# A minibinder against a Sphingomonadaceae sigma factor

An arginine stands on one helix of this target, right beside a phenylalanine, offering a charged tip for hydrogen bonds and a long stem for nonpolar contact. The protein is a sigma-70 family RNA polymerase sigma factor from Sphingomonadaceae, possibly just one domain of it, and the binder is a 93-residue miniprotein. Nobody has measured binding here, and every structure and outcome comes from a prediction model.

Target sequence: MAHHHDVSSCLARFVTRMRDRVSDDICAARIERYLAKSALEDGHPSREAAGETDPGINEAVARMDALTRGILILVVSQKMSVSEVARRFRMSEERVCRHFRRAVEMVAMGREDGSCN

Starting binder: GEEEEKEREVKKKLDELIEALEKAPTYSQKKKHAIALLKYAKRHPKEFKNLFPAVLAKLSRIIRSPPSITSPSALLLPSLAASIIAFYLKISQ

Predicted complex (target, then binder):
């Protein structure tokens, strides 16, 4: 039988991972709802189509998880600061920055196909 | 011809600014170089459009240096990258 401390530690890490995953999904849903509302108010559904003229960026965006993709769009297309995203969507600035950094890295990897040598 | 030579000149200047940004010892100096980099890219939109993948790749590598994530400089580089991507998308329409 495993010691109580070892079992408790495993459960704590599992609970933390589940909590983070749920929190990411909630934040992503809020962002997607905001972006869908913004597209309707704009009356112009082609904002993502303008970004879609670059297949390297589109491929990278397609590989992103929903939260990372949402944060990229908010910062780049909606021109929100990291602080504004954090405040509006109830995230720490560190968390927003981490997801945006991940988005940038994924876009950069999609663009490194040998033309950068 | 002249267009390729200008693109190489722009590339060298962008690389110089990125290196200066990376090596700057203070937040104030890093911010100065970040502003200069964005301003220079905006003055050369045609050349920057072709150079965007290289610029972004270099910025991405600097961003991967994690000790700065919780410092003011950790926010500076993501903000610069966002501005660079936004400008690229604008000029690619």
């Amino acid at each position: 039988m495993a010691h109580h401390h070892d079992v408790s530690s495993c459960l704590a890490r599992f609970v933390t991972r589940m909590r983070d995953r749920v929190s990411d999904d909630i934040c992503a849903a809020r962002i997607e709802r905001y972006l869908a509302k913004s597209a309707l108010e704009d009356g112009h559904p082609s904002r993502e189509a303008a970004g879609e003229t670059d297949p390297g960026i589109n491929e990278a965006v397609a590989r992103m998880d929903a939260l990372t993709r949402g944060i990229l769009i908010l910062v780049v297309s909606q021109k929100m600061s990291v602080s504004e995203v954090a405040r509006r969507f109830r995230m720490s600035e560190e968390r927003v920055c981490r997801h945006f950094r991940r988005a940038v890295e994924m876009v950069a990897m999609g663009r490194e196909d040998g033309s950068c040598n | 011809g002249e267009e390729e030579e200008k693109e190489r000149e722009v590339k060298k200047k962008l690389d110089e600014l990125i290196e200066a940004l990376e090596k700057a010892p203070t937040y104030s100096q890093k911010k100065k170089h970040a502003i200069a980099l964005l301003k220079y890219a905006k003055r050369h939109p045609k050349e920057f459009k072709n150079l965007f993948p290289a610029v972004l790749a270099k910025l991405s590598r600097i961003i991967r240096s994690p000790p700065s994530i919780t410092s003011p400089s950790a926010l500076l580089l993501p903000s610069l990258a966002a501005s660079i991507i936004a400008f690229y998308l604008k000029i690619s329409q």

The binder meets the target with its third and fourth helices and the loop between them. Each round makes replacements in the current lead, initially the starting binder, and is judged against it.

1. Is A86I a favourable replacement? The binder's Ala86, on the fourth helix, only grazes the target's Val76. No, it is predicted to be unfavourable, and it is dropped. The model cannot place the variant with confidence. A nearby valine might seem to invite a larger hydrophobic partner, but branched isoleucine may be too bulky here.

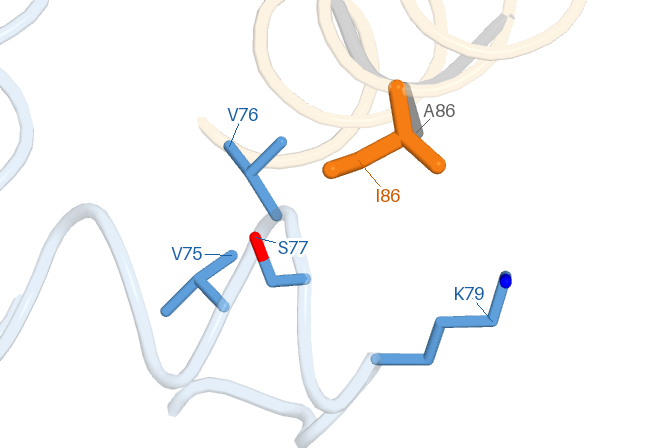
A86I laid onto the earlier pose near the target's Val76 and Lys79, with the old side chain gray, the new one orange and target residues blue. In every panel, a dashed line is a polar contact in that particular model; the description keeps to bonds found in a majority of the models.

2. Would P66I with I69L be a gain or a loss? In the binder's loop, Pro66 brushes the target's Arg101 and Ile69 brushes its Glu94. A predicted gain, and this becomes the current lead. Ile66 still makes only light contact, while Leu69 settles against the target's Glu94, Cys97 and Arg101. Leucine's shape may suit that surface better, though the two replacements are not tested separately.

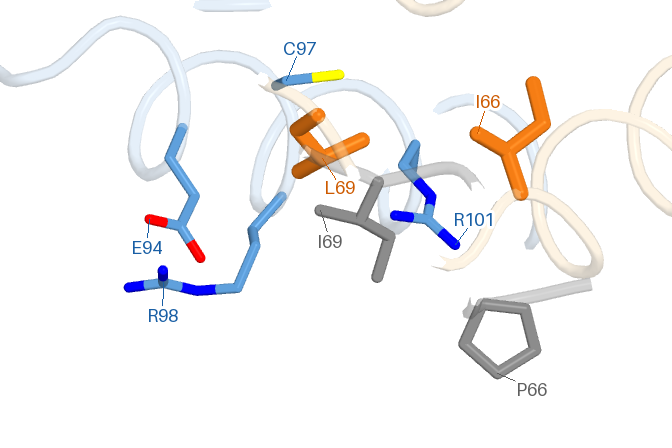
I69L and P66I with the target's Glu94, Cys97, Arg98 and Arg101.

3. Is A86S bad news for binding? This is again the binder alanine at the edge of the target's Val76. No, the prediction is good news, and the serine is kept. Ser86 forms a hydrogen bond to the target's Lys79. Taken with round 1, this suggests a spot with little room, where a small hydroxyl finds a polar partner that alanine and isoleucine cannot use.

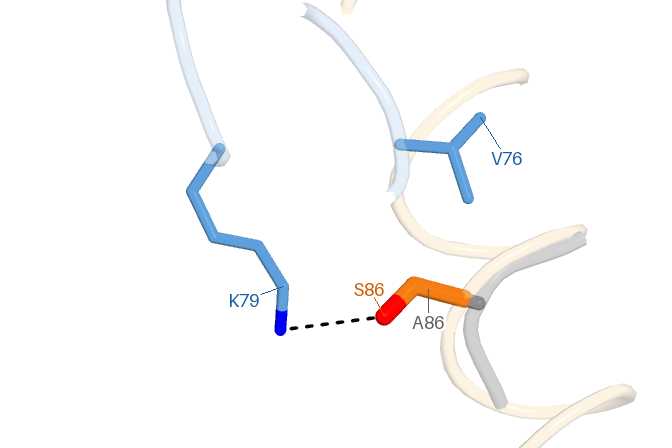
A86S beside the target's Val76 and Lys79.

4. Are R64S, A81R and A82E favourable together? The binder's Arg64, on the third helix, forms a salt bridge with the target's Glu105, while Ala81 and Ala82 rest on the target's Phe100 and Val75 respectively. No, they are predicted to be strongly unfavourable and are discarded. No reliable complex emerges. Pushing long, charged side chains into a nonpolar patch is a plausible cause, but this round cannot divide the blame.

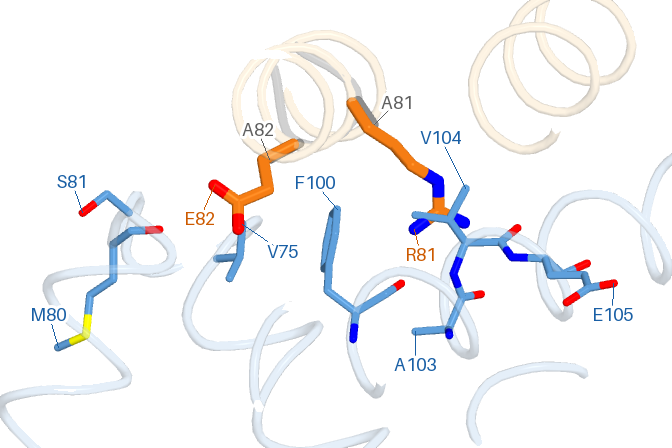
A81R and A82E laid onto the earlier pose near the target's Val75, Phe100 and Val104.

5. Would Y88W be a gain or a loss? The binder's Tyr88, on the fourth helix, hydrogen bonds to the target's Asp54 and Arg111 and lies against Asp54 and Ile57. A large predicted loss, so tyrosine stays. The variant's position on the target becomes uncertain. Tryptophan is aromatic too, but it is wider and lacks the hydroxyl, so it probably cannot reproduce tyrosine's combination of fit and hydrogen bonding.

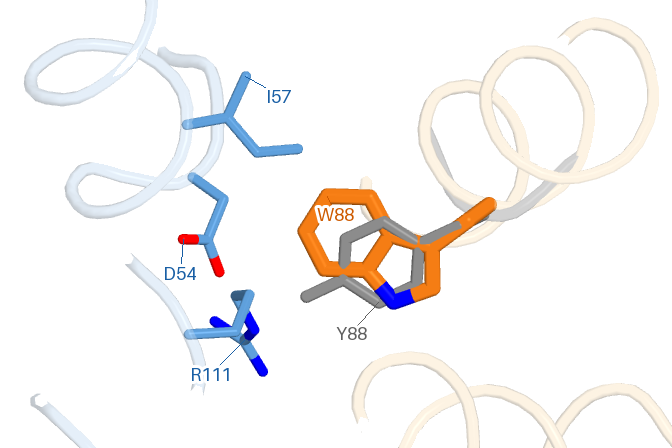
Y88W with the target's Asp54, Ile57 and Arg111.

6. Is the combination of P53A, P78S and L89I bad news? The binder's Pro53 leans on the target's Arg111, Pro78 on its Phe100 and Leu89 on its Ile57. No, it is very good news in the model, and all three enter the current lead. Ala53 and Ser78 keep the same partners, while Ile89 only skims the target's Thr53, Ile57 and Val76. The binder's Phe52 gains contact with Arg111 and its Thr70 with the target's Glu93, though contacts with Cys97 and Val75 fade. Removing prolines may let both helices sit more comfortably, but no single replacement can claim the credit.

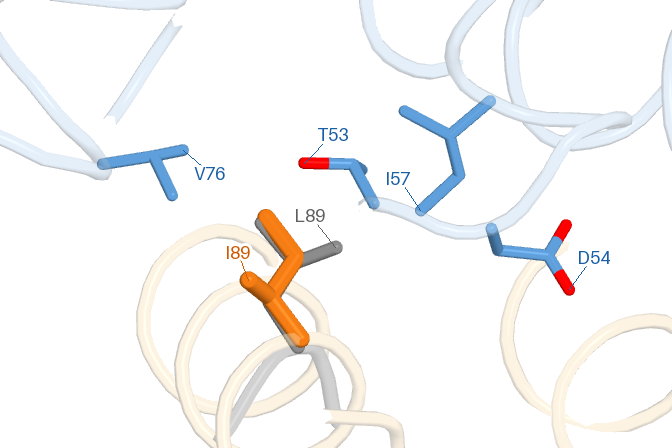
L89I among the target's Thr53, Asp54, Ile57 and Val76.

7. Are A57F, A74E and S78A favourable? The binder's Ala57 lightly touches the target's Ala108 and Glu112, Ala74 lightly touches its Arg101, and Ser78 sits against its Phe100. No, the set is predicted to be very unfavourable and is left behind. Glu74 makes a salt bridge with Arg101, Ala78 stays on Phe100, and Phe57 adds little, while the binder's Phe52 loses the target's Ile57. These contacts do not readily explain so large a drop.

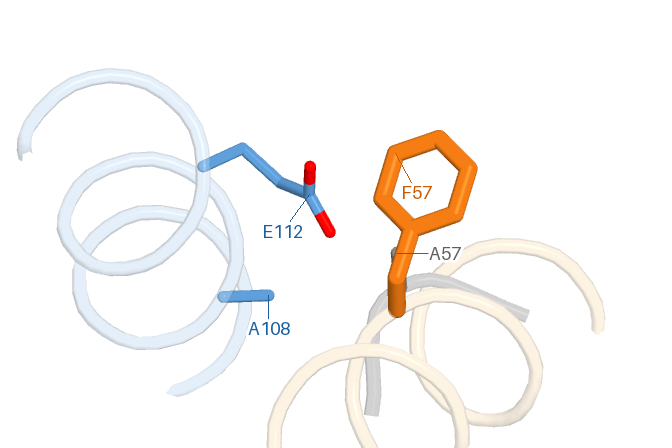
A57F near the target's Ala108 and Glu112.

8. Would R64Y, S78Y and I85Y be a gain or a loss? The binder's Arg64 pairs with the target's Glu105, Ser78 meets its Phe100, and Ile85 meets its Val76. Neither, by prediction, so the current lead stands. Tyr64 hydrogen bonds to Glu105, Tyr78 adds the target's Cys97, and Tyr85 spreads across its Ala49, Leu72, Val76 and Val107. However, the backbone of binder residues 63 and 66 loses its hydrogen bonds to the target's Arg101, so gains and losses may cancel.

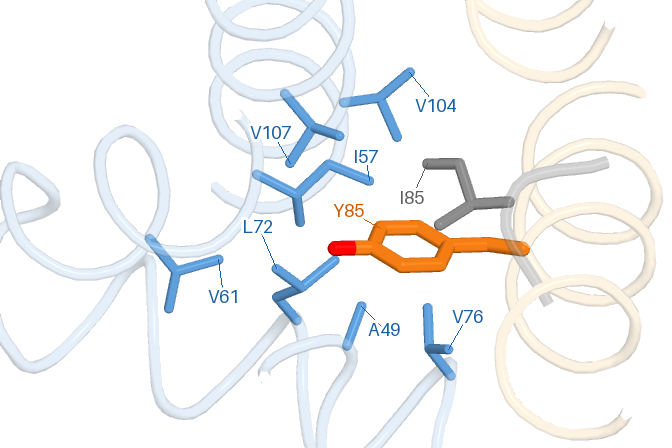
I85Y among the target's Ala49, Leu72, Val76 and Val107.

9. Do F52Q, A82L and S92N spell bad news? The binder's Phe52 nestles against the target's Ile57, Val107 and Arg111, Ala82 now rests on its Phe100, and Ser92 just reaches its Glu52. Yes, very bad news in the prediction, and none is kept. The model finds no convincing arrangement for the complex. Glutamine may give up the ring's nonpolar contact, or leucine may crowd Phe100, but neither effect is isolated.

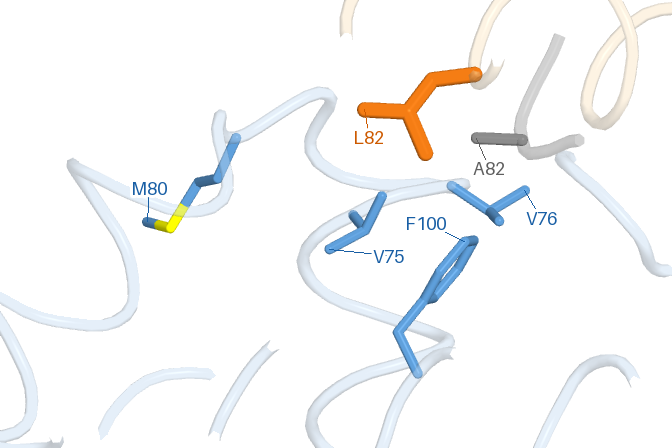
A82L near the target's Val75, Val76, Met80 and Phe100.

10. Is T70H with A81W favourable? Thr70, in the binder's loop, lies along the target's Glu93 and Glu94, and Ala81 now sits against its Val104. No, the pair is predicted to be strongly unfavourable and is rejected. No trustworthy binding position results. Tryptophan probably needs far more space than the alanine occupied, although the histidine could also contribute.

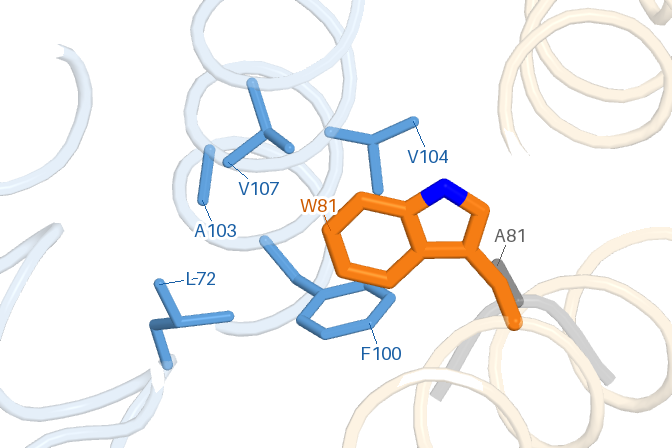
A81W with the target's Leu72, Phe100, Val104 and Val107.

11. Would R64N be a gain or a loss? On its own, it replaces the binder arginine that bridges to the target's Glu105. Neither one in the model, and arginine is retained. Asn64 only brushes the target's Arg101 and Glu105, while the binder's Leu69 regains the target's Cys97. The salt bridge appears dispensable, perhaps because water competes for both charges.

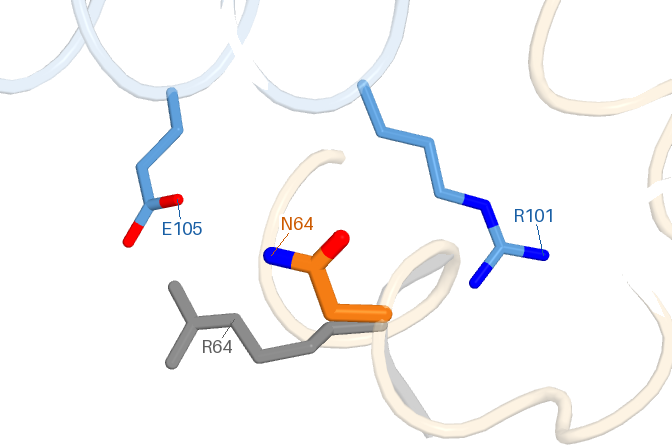
R64N beside the target's Arg101 and Glu105.

12. Is I66F bad news? The binder's Ile66 hydrogen bonds through its backbone to the target's Arg101. No, the forecast is neither good nor bad, and the current lead is unchanged. Phe66 makes only glancing contact with the arginine, without that bond. Neither this one bond nor the size of the side chain seems decisive.

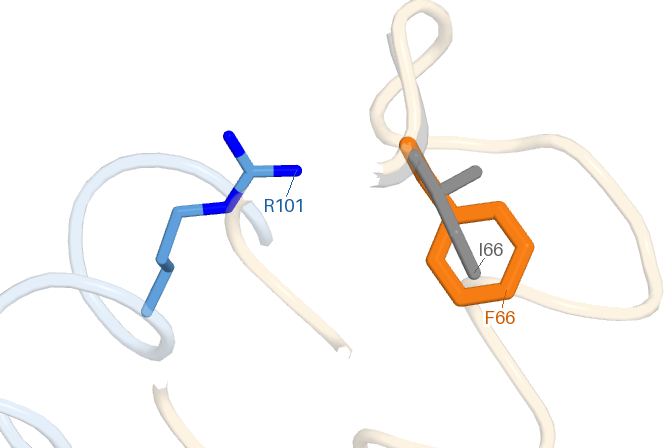
I66F next to the target's Arg101.

13. Are S60G and L75F favourable? The binder's Ser60, on the third helix, grazes the target's Val104 and Glu105, and Leu75, on the fourth, presses against its Val82. No, they are predicted to be highly unfavourable and are not adopted. Gly60 just reaches Val104, and Phe75 extends to the target's Glu93 and Cys97. Meanwhile the binder's Ile63 loses its backbone bond to Arg101, and its Ala82 leaves Phe100. The ring may nudge the binder out of place, or glycine may loosen its helix.

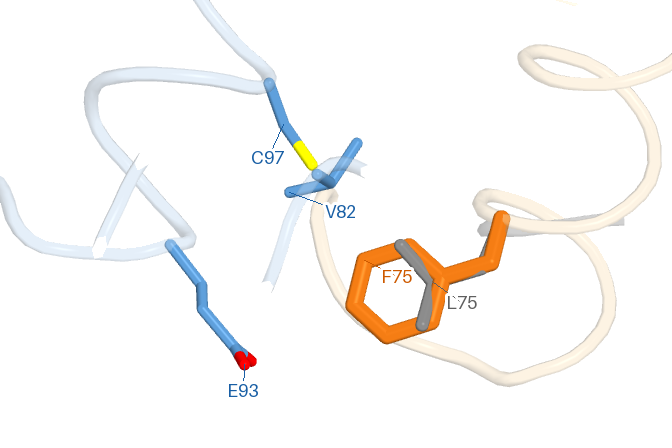
L75F with the target's Val82, Glu93 and Cys97.

14. Would L56I be a gain or a loss? The binder's Leu56, on the third helix, covers the target's Val104, Val107 and Ala108. The prediction says neither, so leucine stays. Ile56 keeps Val104 and Ala108 but lets go of Val107. This nonpolar patch seems to accept either shape of a similarly sized hydrocarbon side chain.

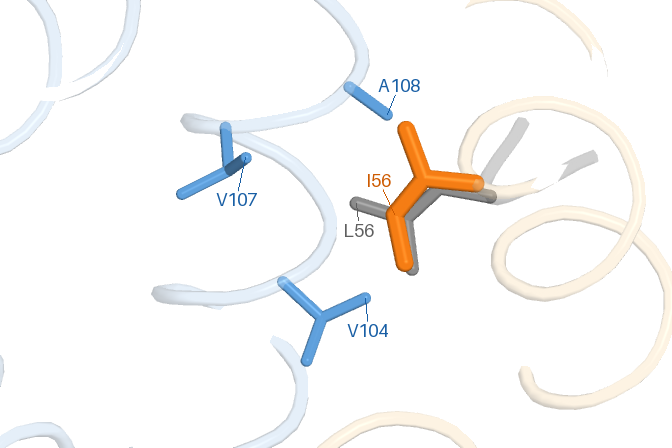
L56I against the target's Val104, Val107 and Ala108.

15. Is A81R by itself bad news? The binder's Ala81 faces the target's Val104 at close range. Yes, it is predicted to be very bad news, and alanine remains. The model can no longer settle on a complex. This replacement alone could therefore account for round 4, and together with round 10 it suggests a space too tight for a large side chain, whether charged or aromatic.

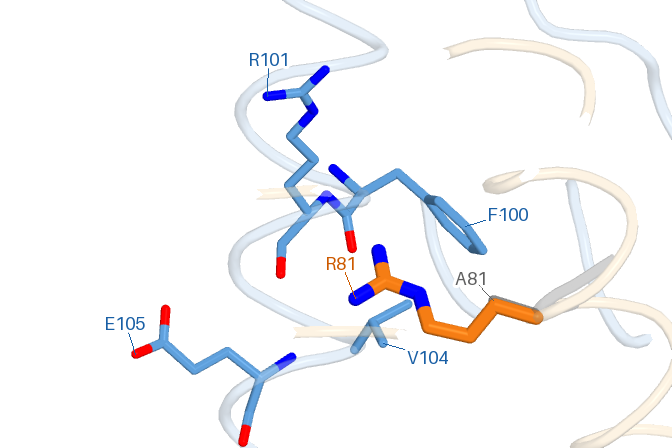
A81R laid onto the earlier pose near the target's Phe100, Arg101, Val104 and Glu105.

16. Is S68N with I85L favourable? Ser68, in the binder's loop, makes a backbone hydrogen bond to the target's Arg101, and Ile85 lies against its Val76. The pair is predicted to be neutral and is not carried forward. Asn68 only skims Arg101, while Leu85 preserves the Val76 contact. As with tyrosine in round 8, position 85 seems open to different side chains that cover the valine.

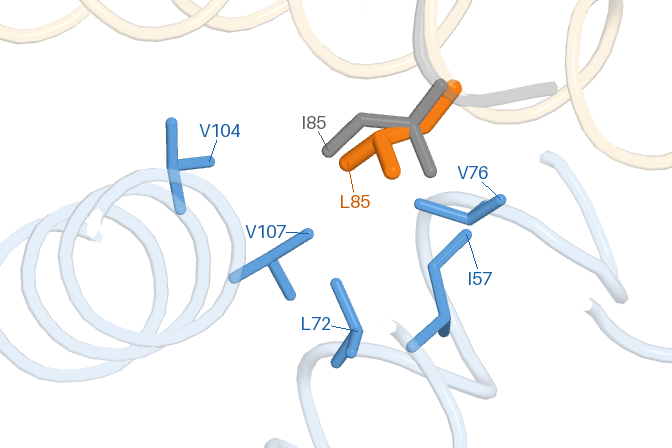
I85L among the target's Ile57, Leu72, Val76 and Val107.

17. Would A57W with I66E be a gain or a loss? The binder's Ala57 sits at the fringe of the target's Ala108 and Glu112, and Ile66 has its backbone bond to the target's Arg101. Neither is predicted, and the current lead holds. Trp57 lies against Ala108 and Glu112, and the binder's Ser60 closes on the target's Glu105, but Glu66 forms no salt bridge with Arg101. Position 57 apparently has room for a ring, so bulk there is an unlikely explanation for round 7.

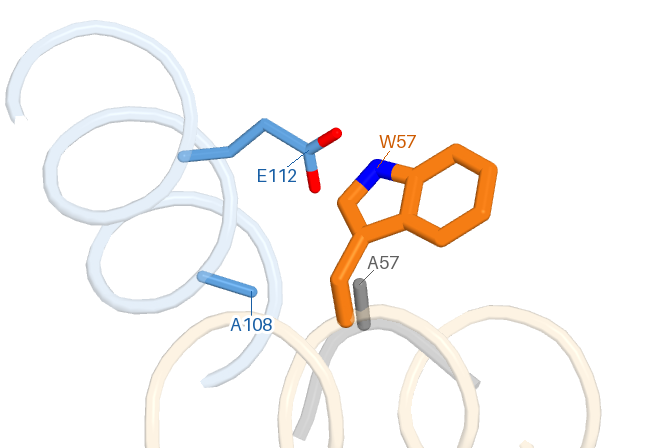
A57W beside the target's Ala108 and Glu112.

18. Is S68A bad news? The binder's Ser68 reaches the target's Arg101 through a backbone hydrogen bond. No, it is computed to be neither good nor bad, and serine is left in place. Ala68 keeps only a faint contact with the arginine. As with asparagine, losing this bond costs little, perhaps because neighbouring binder residues still hold Arg101.

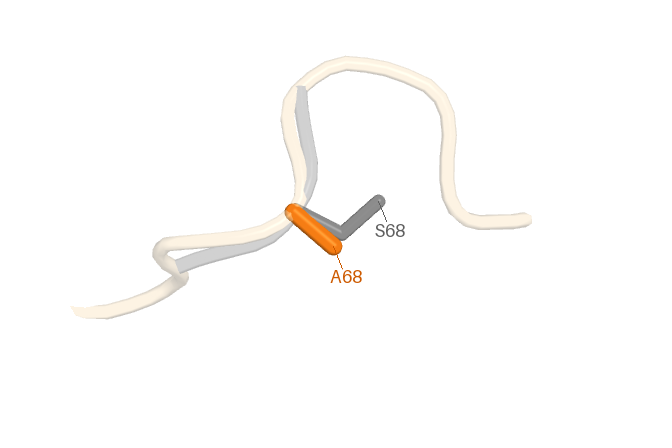
S68A, with no target residue close enough to be drawn.

19. Are L56Q, S60T and A74K favourable? The binder's Leu56 covers the target's Val104, Val107 and Ala108, Ser60 brushes its Val104 and Glu105, and Ala74 brushes its Arg101. No, they are predicted to be strongly unfavourable and are set aside. The model offers no dependable placement. Glutamine puts a polar group on a patch that accepts leucine or isoleucine, threonine may crowd Val104, and lysine may repel Arg101. Any of these could be responsible.

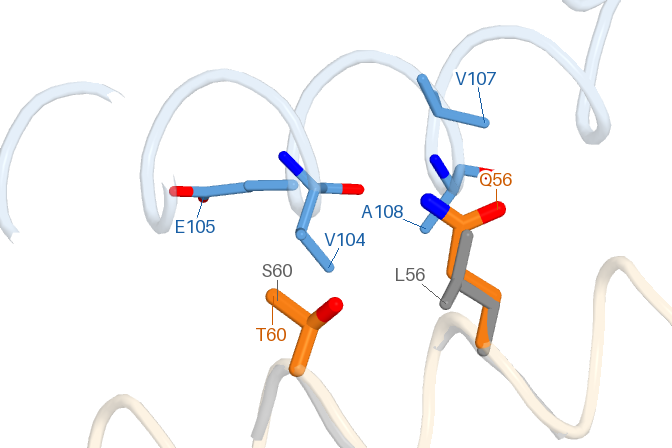
L56Q and S60T laid onto the earlier pose near the target's Val104, Glu105, Val107 and Ala108.

The best design overall is the one from round 6, carrying P53A, P66I, I69L, P78S, A86S and L89I. It is predicted to bind far better than the starting binder, with a confidently modelled interface.

Final binder: GEEEEKEREVKKKLDELIEALEKAPTYSQKKKHAIALLKYAKRHPKEFKNLFAAVLAKLSRIIRSIPSLTSPSALLLSSLAASIISFYIKISQ

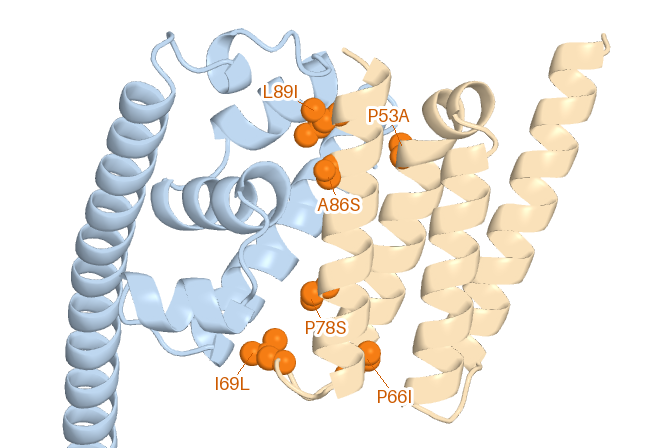
The final complex, with the target pale blue, the binder pale orange and the side chains that differ from the start as orange spheres.

So what does this target want? The predictions favour nonpolar cover for its hydrophobic surface: the binder's Phe52 against the target's Ile57 and Val107, leucine or isoleucine at 56 over Val104 and Ala108, Leu75 against Val82, and a sizeable hydrophobic residue at 85 over Val76. They favour small side chains where the binder comes closest, most clearly Ala81 against Val104 and probably Ala82 against Phe100. The polar contacts with the best support are the binder's Tyr88 with the target's Asp54 and Arg111, and its Ser86 with Lys79.

Around the target's Arg101, the favoured design uses Leu69 and the backbone of binder residues 63, 66 and 68, although positions 64, 66 and 68 tolerate varied side chains. It also has no proline at 53 or 78, a benefit seen only in combination with L89I. The predictions argue against large residues at 81, isoleucine at 86 and tryptophan at 88, and more tentatively against polar replacements at 52 and 56. Extra salt bridges and larger rings do not in themselves promise better predicted binding.